Biochemist: What surface does this binder cover?

Structural biologist: A mostly helical face of Dps, the DNA starvation/stationary phase protection protein from Tepidiforma, plus an adjoining loop. The binder is a 63-residue helical miniprotein. All structures and binding effects here are computed and would need experimental confirmation.

Biochemist: The target sequence is MATATVAKNSVALSAARKKEIAADLNTSLAHLIDLALRAKEAHWNVTGPNFHGLHETFDAIASDVRDYADDIAERARALGHLAHGTLSNVTKKSTLGDFPADSADWKTLVQLVHDGLVTTSQVIQAFAAETEDDIATQDVYIEVIRGLDKWAWMLASHLS

The starting binder is SLTERDREILQRAAREAIRATRGMSDPAEAQRRSNRVLGRVILADGEASPRLRRLARAFLRLA

Co-folded model of the target and the binder:
């Protein structure tokens, strides 16, 4: 009974539809947590001629991505479902794959974090395209997508 | 709703999409190519769930 009585103030969505959207939000959350860890690792390890700029950029990415994760998790809660962000859940649900950052090379780290941003943004864009029946969730997705794409563009400027 | 098998398929599709867009300078074209690759790789997999196939079609709409 307790789970059925959690506040349901979303647009008139069926229980089955809310469950599907919450599962997508939790998949997004797993990607964002994974991505934040990657950005933070790059922040710790980067070397090269642009060290200060990249050191700060990777940290800013990690910080922003953590904020996106919070927004996503809280939307799942607003739909009446739990948010799951522990390492075992992240490992099961993230599709980012390996992070073979066994190098402090700035170009390698920029490429790896950039690829994570792009993949995460693409996955969330597909969810947003299917969430026109839940405008509030779609709005959260679009805000996150804009942030991820901006960071991907900024990192891509180093790779050309 | 995504199965463990779906996650594996999506992970492989994402690797292919990254490889297909490596070195591109136009972000909008890279995004469109990435979406095409994601959609095509997923739909080619006979074990993708109906839910994952629906997402693949969404990727193709964004291409």

What's the predicted outcome of R54A with F59Y, both in binder helix 3?

Structural biologist: A large improvement, so both are kept. R54 forms salt bridges with target E20 and E130 but sits near the like-charged R17; alanine only grazes E130. Y59 still rests against Q122 and A126, loses V123, and adds a hydrogen bond to Q122's backbone. Relieved repulsion or the new bond could explain the gain.

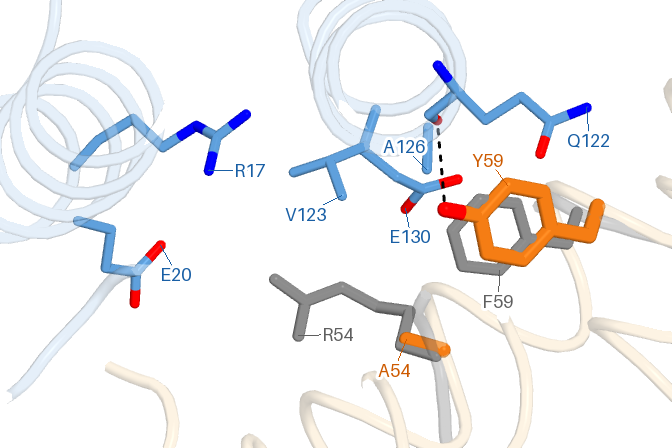
R54A and F59Y by target R17, E20, Q122 and E130, with old side chains gray, new ones orange and target residues blue. Only one of the repeated predictions is pictured each time, with dashes for its possible hydrogen bonds; the description keeps to bonds found in a majority of the models.

Biochemist: Is I18V in helix 1 with Q31E in helix 2 a predicted downgrade?

Structural biologist: Yes, a large one, with no reliable docking. In the best design so far, I18 lies against target D115 and Q31 hydrogen-bonds to Q125. Valine shortens the reach and glutamate adds negative charge, but their effects can't be separated.

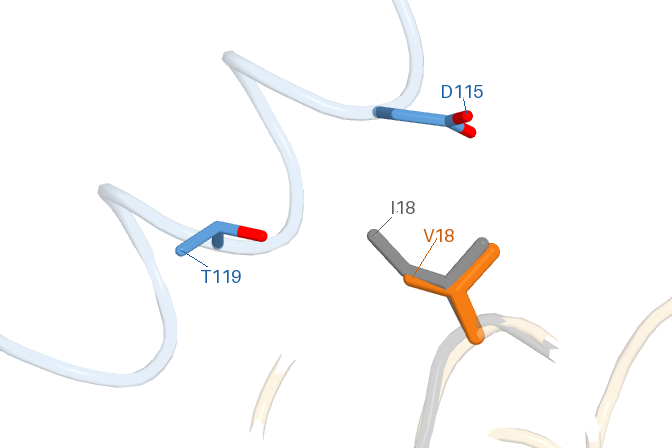
I18V near target D115 and T119, overlaid on the earlier pose.

Biochemist: Is the I18R candidate predicted to bind better?

Structural biologist: No, far worse, and its placement is uncertain. Arginine might seem a natural partner for target D115, but I infer that isoleucine's compact, nonpolar shape matters more.

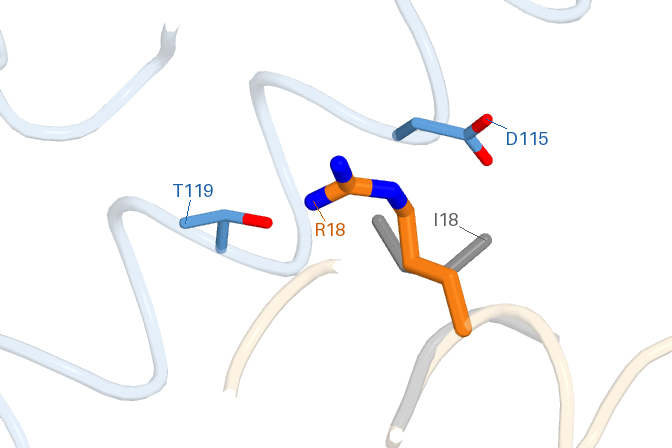
I18R near target D115 and T119, overlaid on the earlier pose.

Biochemist: How does R7L, in helix 1, compare with the best design so far?

Structural biologist: It probably outperforms it, and is carried forward. Leucine gives up arginine's hydrogen bond to the backbone of target K92 but still touches K93 and T95. Elsewhere, binder L2, I18 and L55 gain contacts with F127, V118 and E130, respectively. Removing positive charge beside two lysines may help.

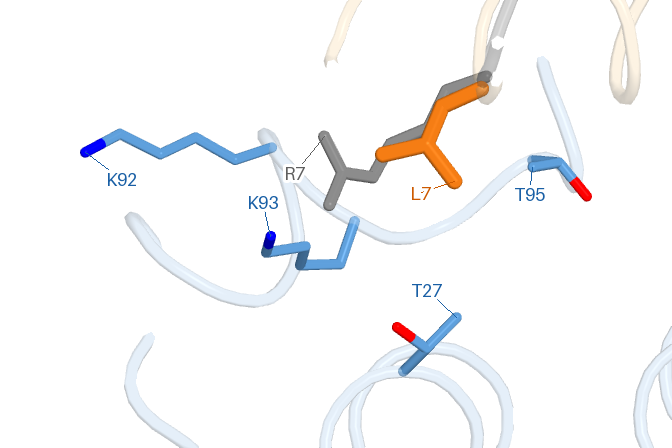
R7L beside target K92, K93 and T95.

Biochemist: True or false: R51A with R61I, in helix 3, would boost predicted affinity.

Structural biologist: False; it falls sharply, and no dependable pose emerges. R51 pairs with target E20 and D24, and R61 with E130. Neither replacement can form a salt bridge, though this candidate can't tell us which loss matters.

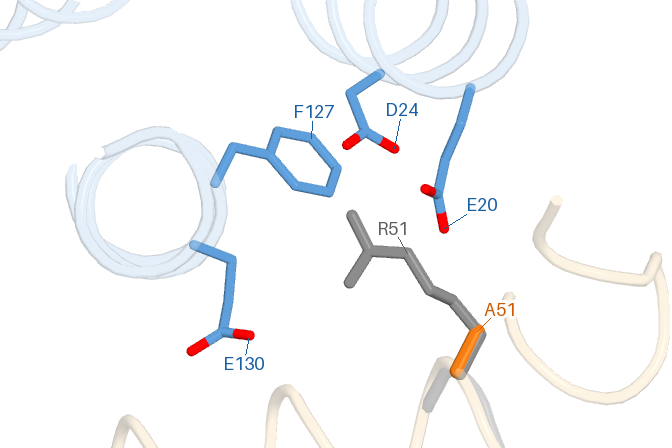
R51A near target E20 and D24, overlaid on the earlier pose.

Biochemist: What's the computed outcome of S34Y, in helix 2?

Structural biologist: A large reduction, with the binding mode unresolved. The small serine hydrogen-bonds to target Q122. Tyrosine also has a hydroxyl, but its ring probably needs too much room.

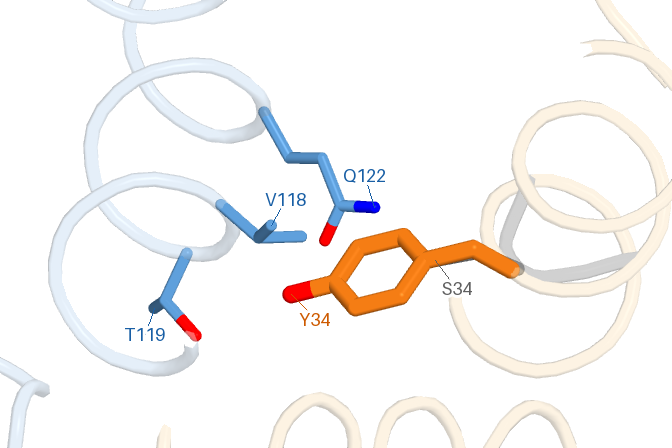
S34Y near target V118, T119 and Q122, overlaid on the earlier pose.

Biochemist: Should we expect L7E to be a downgrade?

Structural biologist: Yes, a steep one, without a trustworthy pose. Leucine lies against target K93 and T95. Despite the nearby lysines, glutamate fails to replace it, suggesting that this spot rewards nonpolar contact over charge pairing.

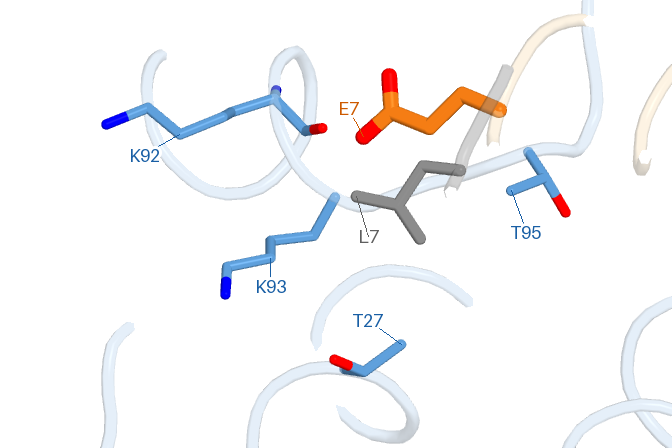
L7E beside target K92, K93 and T95.

Biochemist: Is Q11Y, in helix 1, predicted to give the better binder?

Structural biologist: No, a much worse one that can't be placed with confidence. Glutamine rests on T95 in the target's loop, where a rigid aromatic ring may be hard to accommodate.

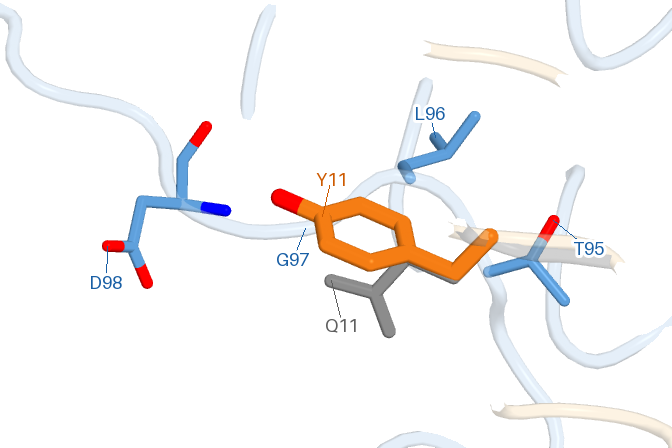
Q11Y near target T95 and G97, overlaid on the earlier pose.

Biochemist: How do you rate A14L, also in helix 1?

Structural biologist: It probably beats the best design so far, and takes its place. Alanine hardly reaches target T119, whereas leucine contacts both T119 and V123, apparently filling spare room with hydrophobic surface.

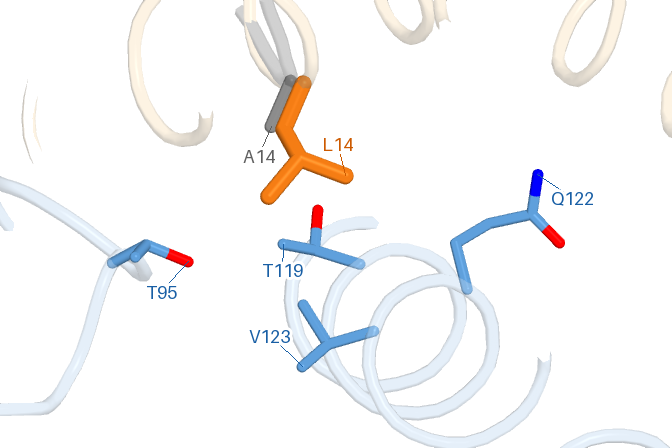
A14L beside target T119 and V123.

Biochemist: True or false: I18P would raise the modelled affinity.

Structural biologist: False; it drops a long way. Isoleucine sits against target D115 and V118, while proline holds no lasting contact. Lacking a backbone amide hydrogen, proline may also distort helix 1.

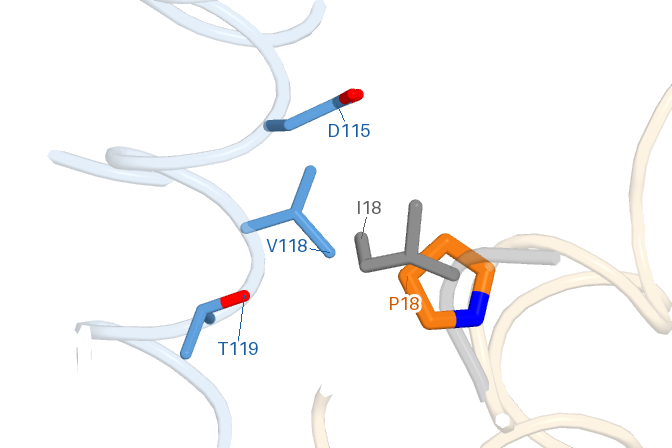
I18P near target D115, V118 and T119.

Biochemist: What does L38F, in helix 2, do to predicted binding?

Structural biologist: It reduces it greatly. Leucine leans on target Q122, but phenylalanine meets G53 in a shifted pose, with binder Q31, S34 and N35 reaching target F51, P49 and H52. The ring may not fit the original site, and the new contacts don't appear to compensate.

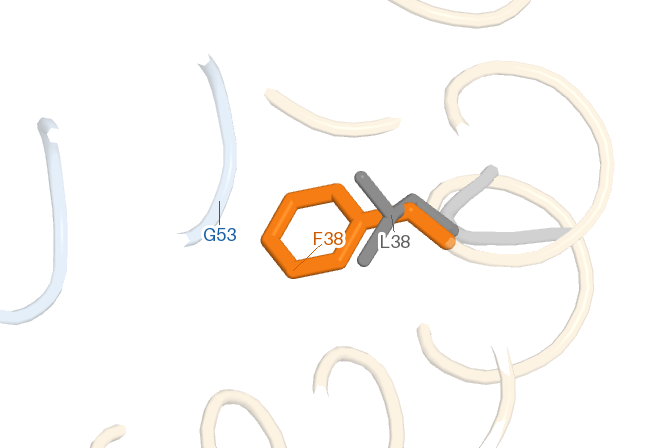
L38F near target G53, with the old binder overlaid on the new pose.

Biochemist: Would Q31K count as a predicted downgrade?

Structural biologist: No, an upgrade, and it stays. Glutamine's hydrogen bonds to target Q122 and Q125 give way to a salt bridge with D149. Lysine's length and positive charge seem well suited to that carboxylate.

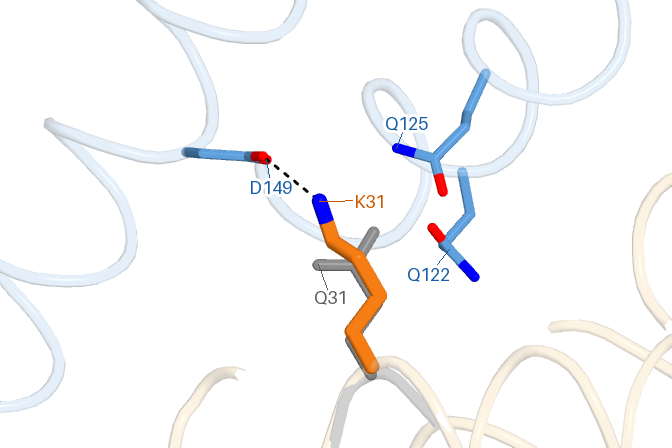
Q31K near target Q122, Q125 and D149.

Biochemist: Is K31R predicted to be better than the lysine version?

Structural biologist: No, comparable, so lysine remains. Arginine keeps the D149 bridge, hydrogen-bonds to target S121 and Q122, and lies against Q122. Those extras bring no evident gain, suggesting that the shared charge is what counts.

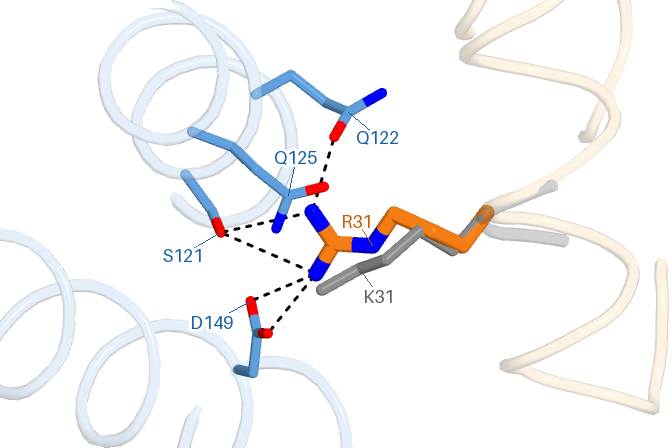
K31R near target S121, Q122 and D149.

Biochemist: How does L7I with K31L measure up?

Structural biologist: It probably falls far short of the best design so far. I7 keeps leucine's contacts with target K93 and T95. L31 loses the D149 bridge and only brushes Q122 and Q125, while binder L14 loses V123. I suspect the missing charge, but neither swap is isolated.

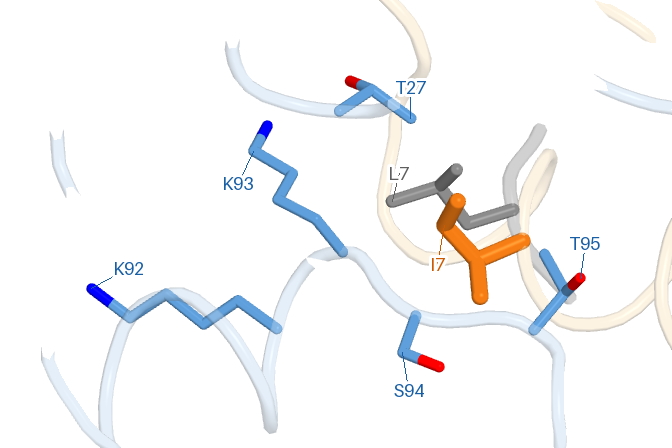
L7I beside target K93 and T95.

Biochemist: True or false: L38Y would strengthen predicted binding.

Structural biologist: False; it weakens greatly. The binder adopts another pose, with residue 38 leaving target Q122 for G53. Tyrosine echoes phenylalanine, which points to aromatic bulk as the problem.

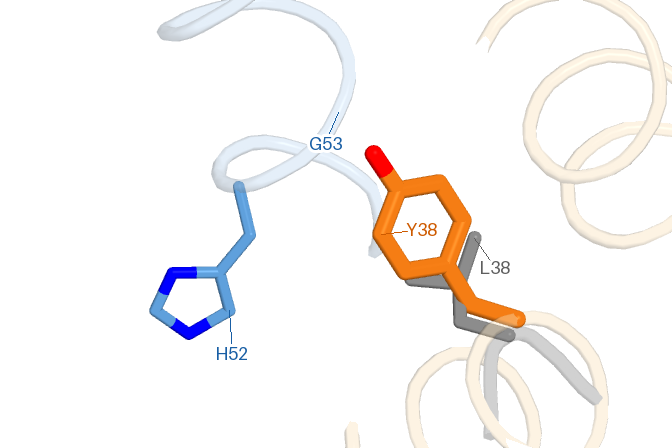
L38Y near target H52 and G53, with the old binder overlaid on the new pose.

Biochemist: What's the predicted effect of R51Q?

Structural biologist: A large reduction. Arginine bridges to target E20 and D24, despite nearby R17. Neutral glutamine finds no stable partner and the pose changes, so those salt bridges likely anchor helix 3.

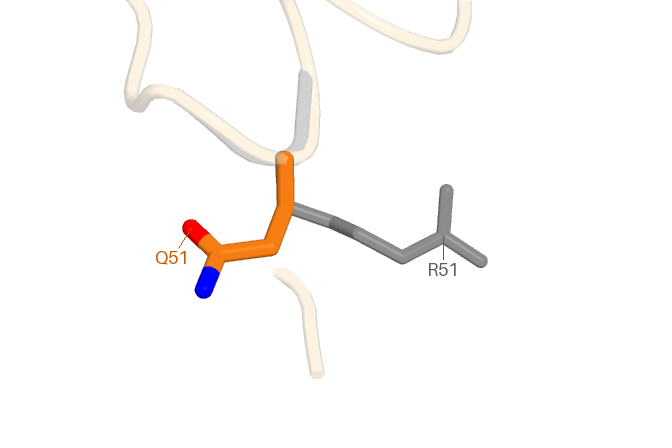
R51Q, with the old binder overlaid on the new pose and no target residue close enough to draw.

Biochemist: Is Q11T expected to be a downgrade?

Structural biologist: No, essentially a lateral move, and Q11 is retained. Threonine touches target T95 as glutamine does, although binder L7 loses its contact there. This position seems to tolerate a smaller polar residue.

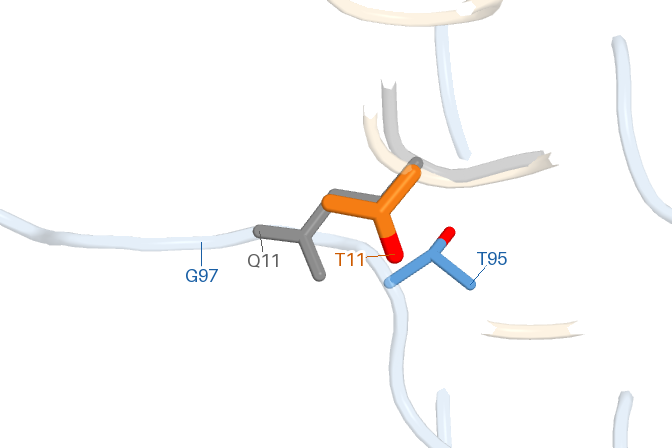
Q11T beside target T95 and G97.

Biochemist: Is R61K predicted to bind better?

Structural biologist: No, about equally, so R61 stays. Arginine's salt bridge to target E130 disappears, and lysine makes no persistent contact. That bridge looks dispensable, making R51A the likelier culprit in the earlier double swap.

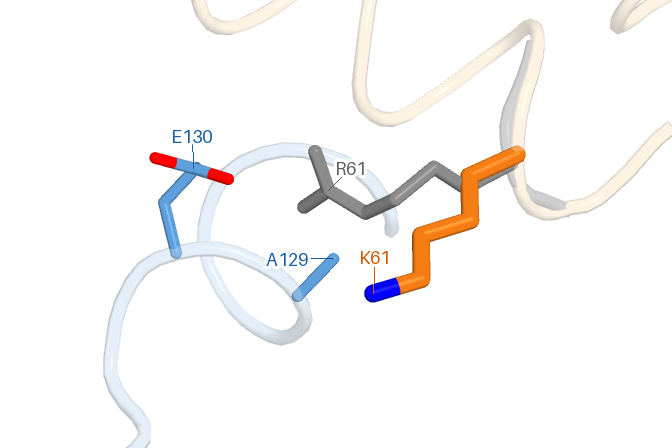
R61K near target A129 and E130.

Biochemist: Which design is best overall?

Structural biologist: The one carrying R7L, A14L, Q31K, R54A and F59Y. It is predicted to bind far better than the start, with a confidently modelled interface.

Its sequence is SLTERDLEILQRALREAIRATRGMSDPAEAKRRSNRVLGRVILADGEASPRLRALARAYLRLA

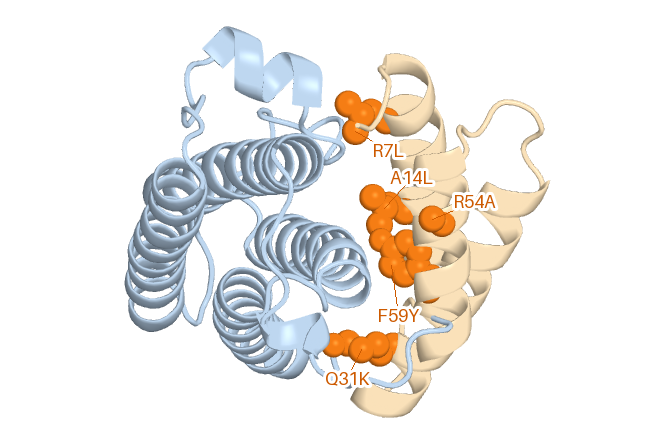
The final complex, with the target pale blue, the binder pale orange and changed side chains as orange spheres.

Biochemist: So what does this target want from a binder?

Structural biologist: The predictions favor aliphatic side chains along the interface: binder L7 on target K93 and T95, L14 on T119 and V123, I18 on D115 and V118, and L38 on Q122. They favor positive charge at particular spots, with R51 facing E20 and D24, and lysine or arginine at 31 facing D149. A small hydrogen-bonding serine suits 34, while A54 and Y59 are supported only as a pair. Threonine at 11 and lysine at 61 are tolerated.

They argue against tyrosine at 11 or 34, aromatic rings at 38, glutamate at 7, arginine or proline at 18, and removing the charge at 51.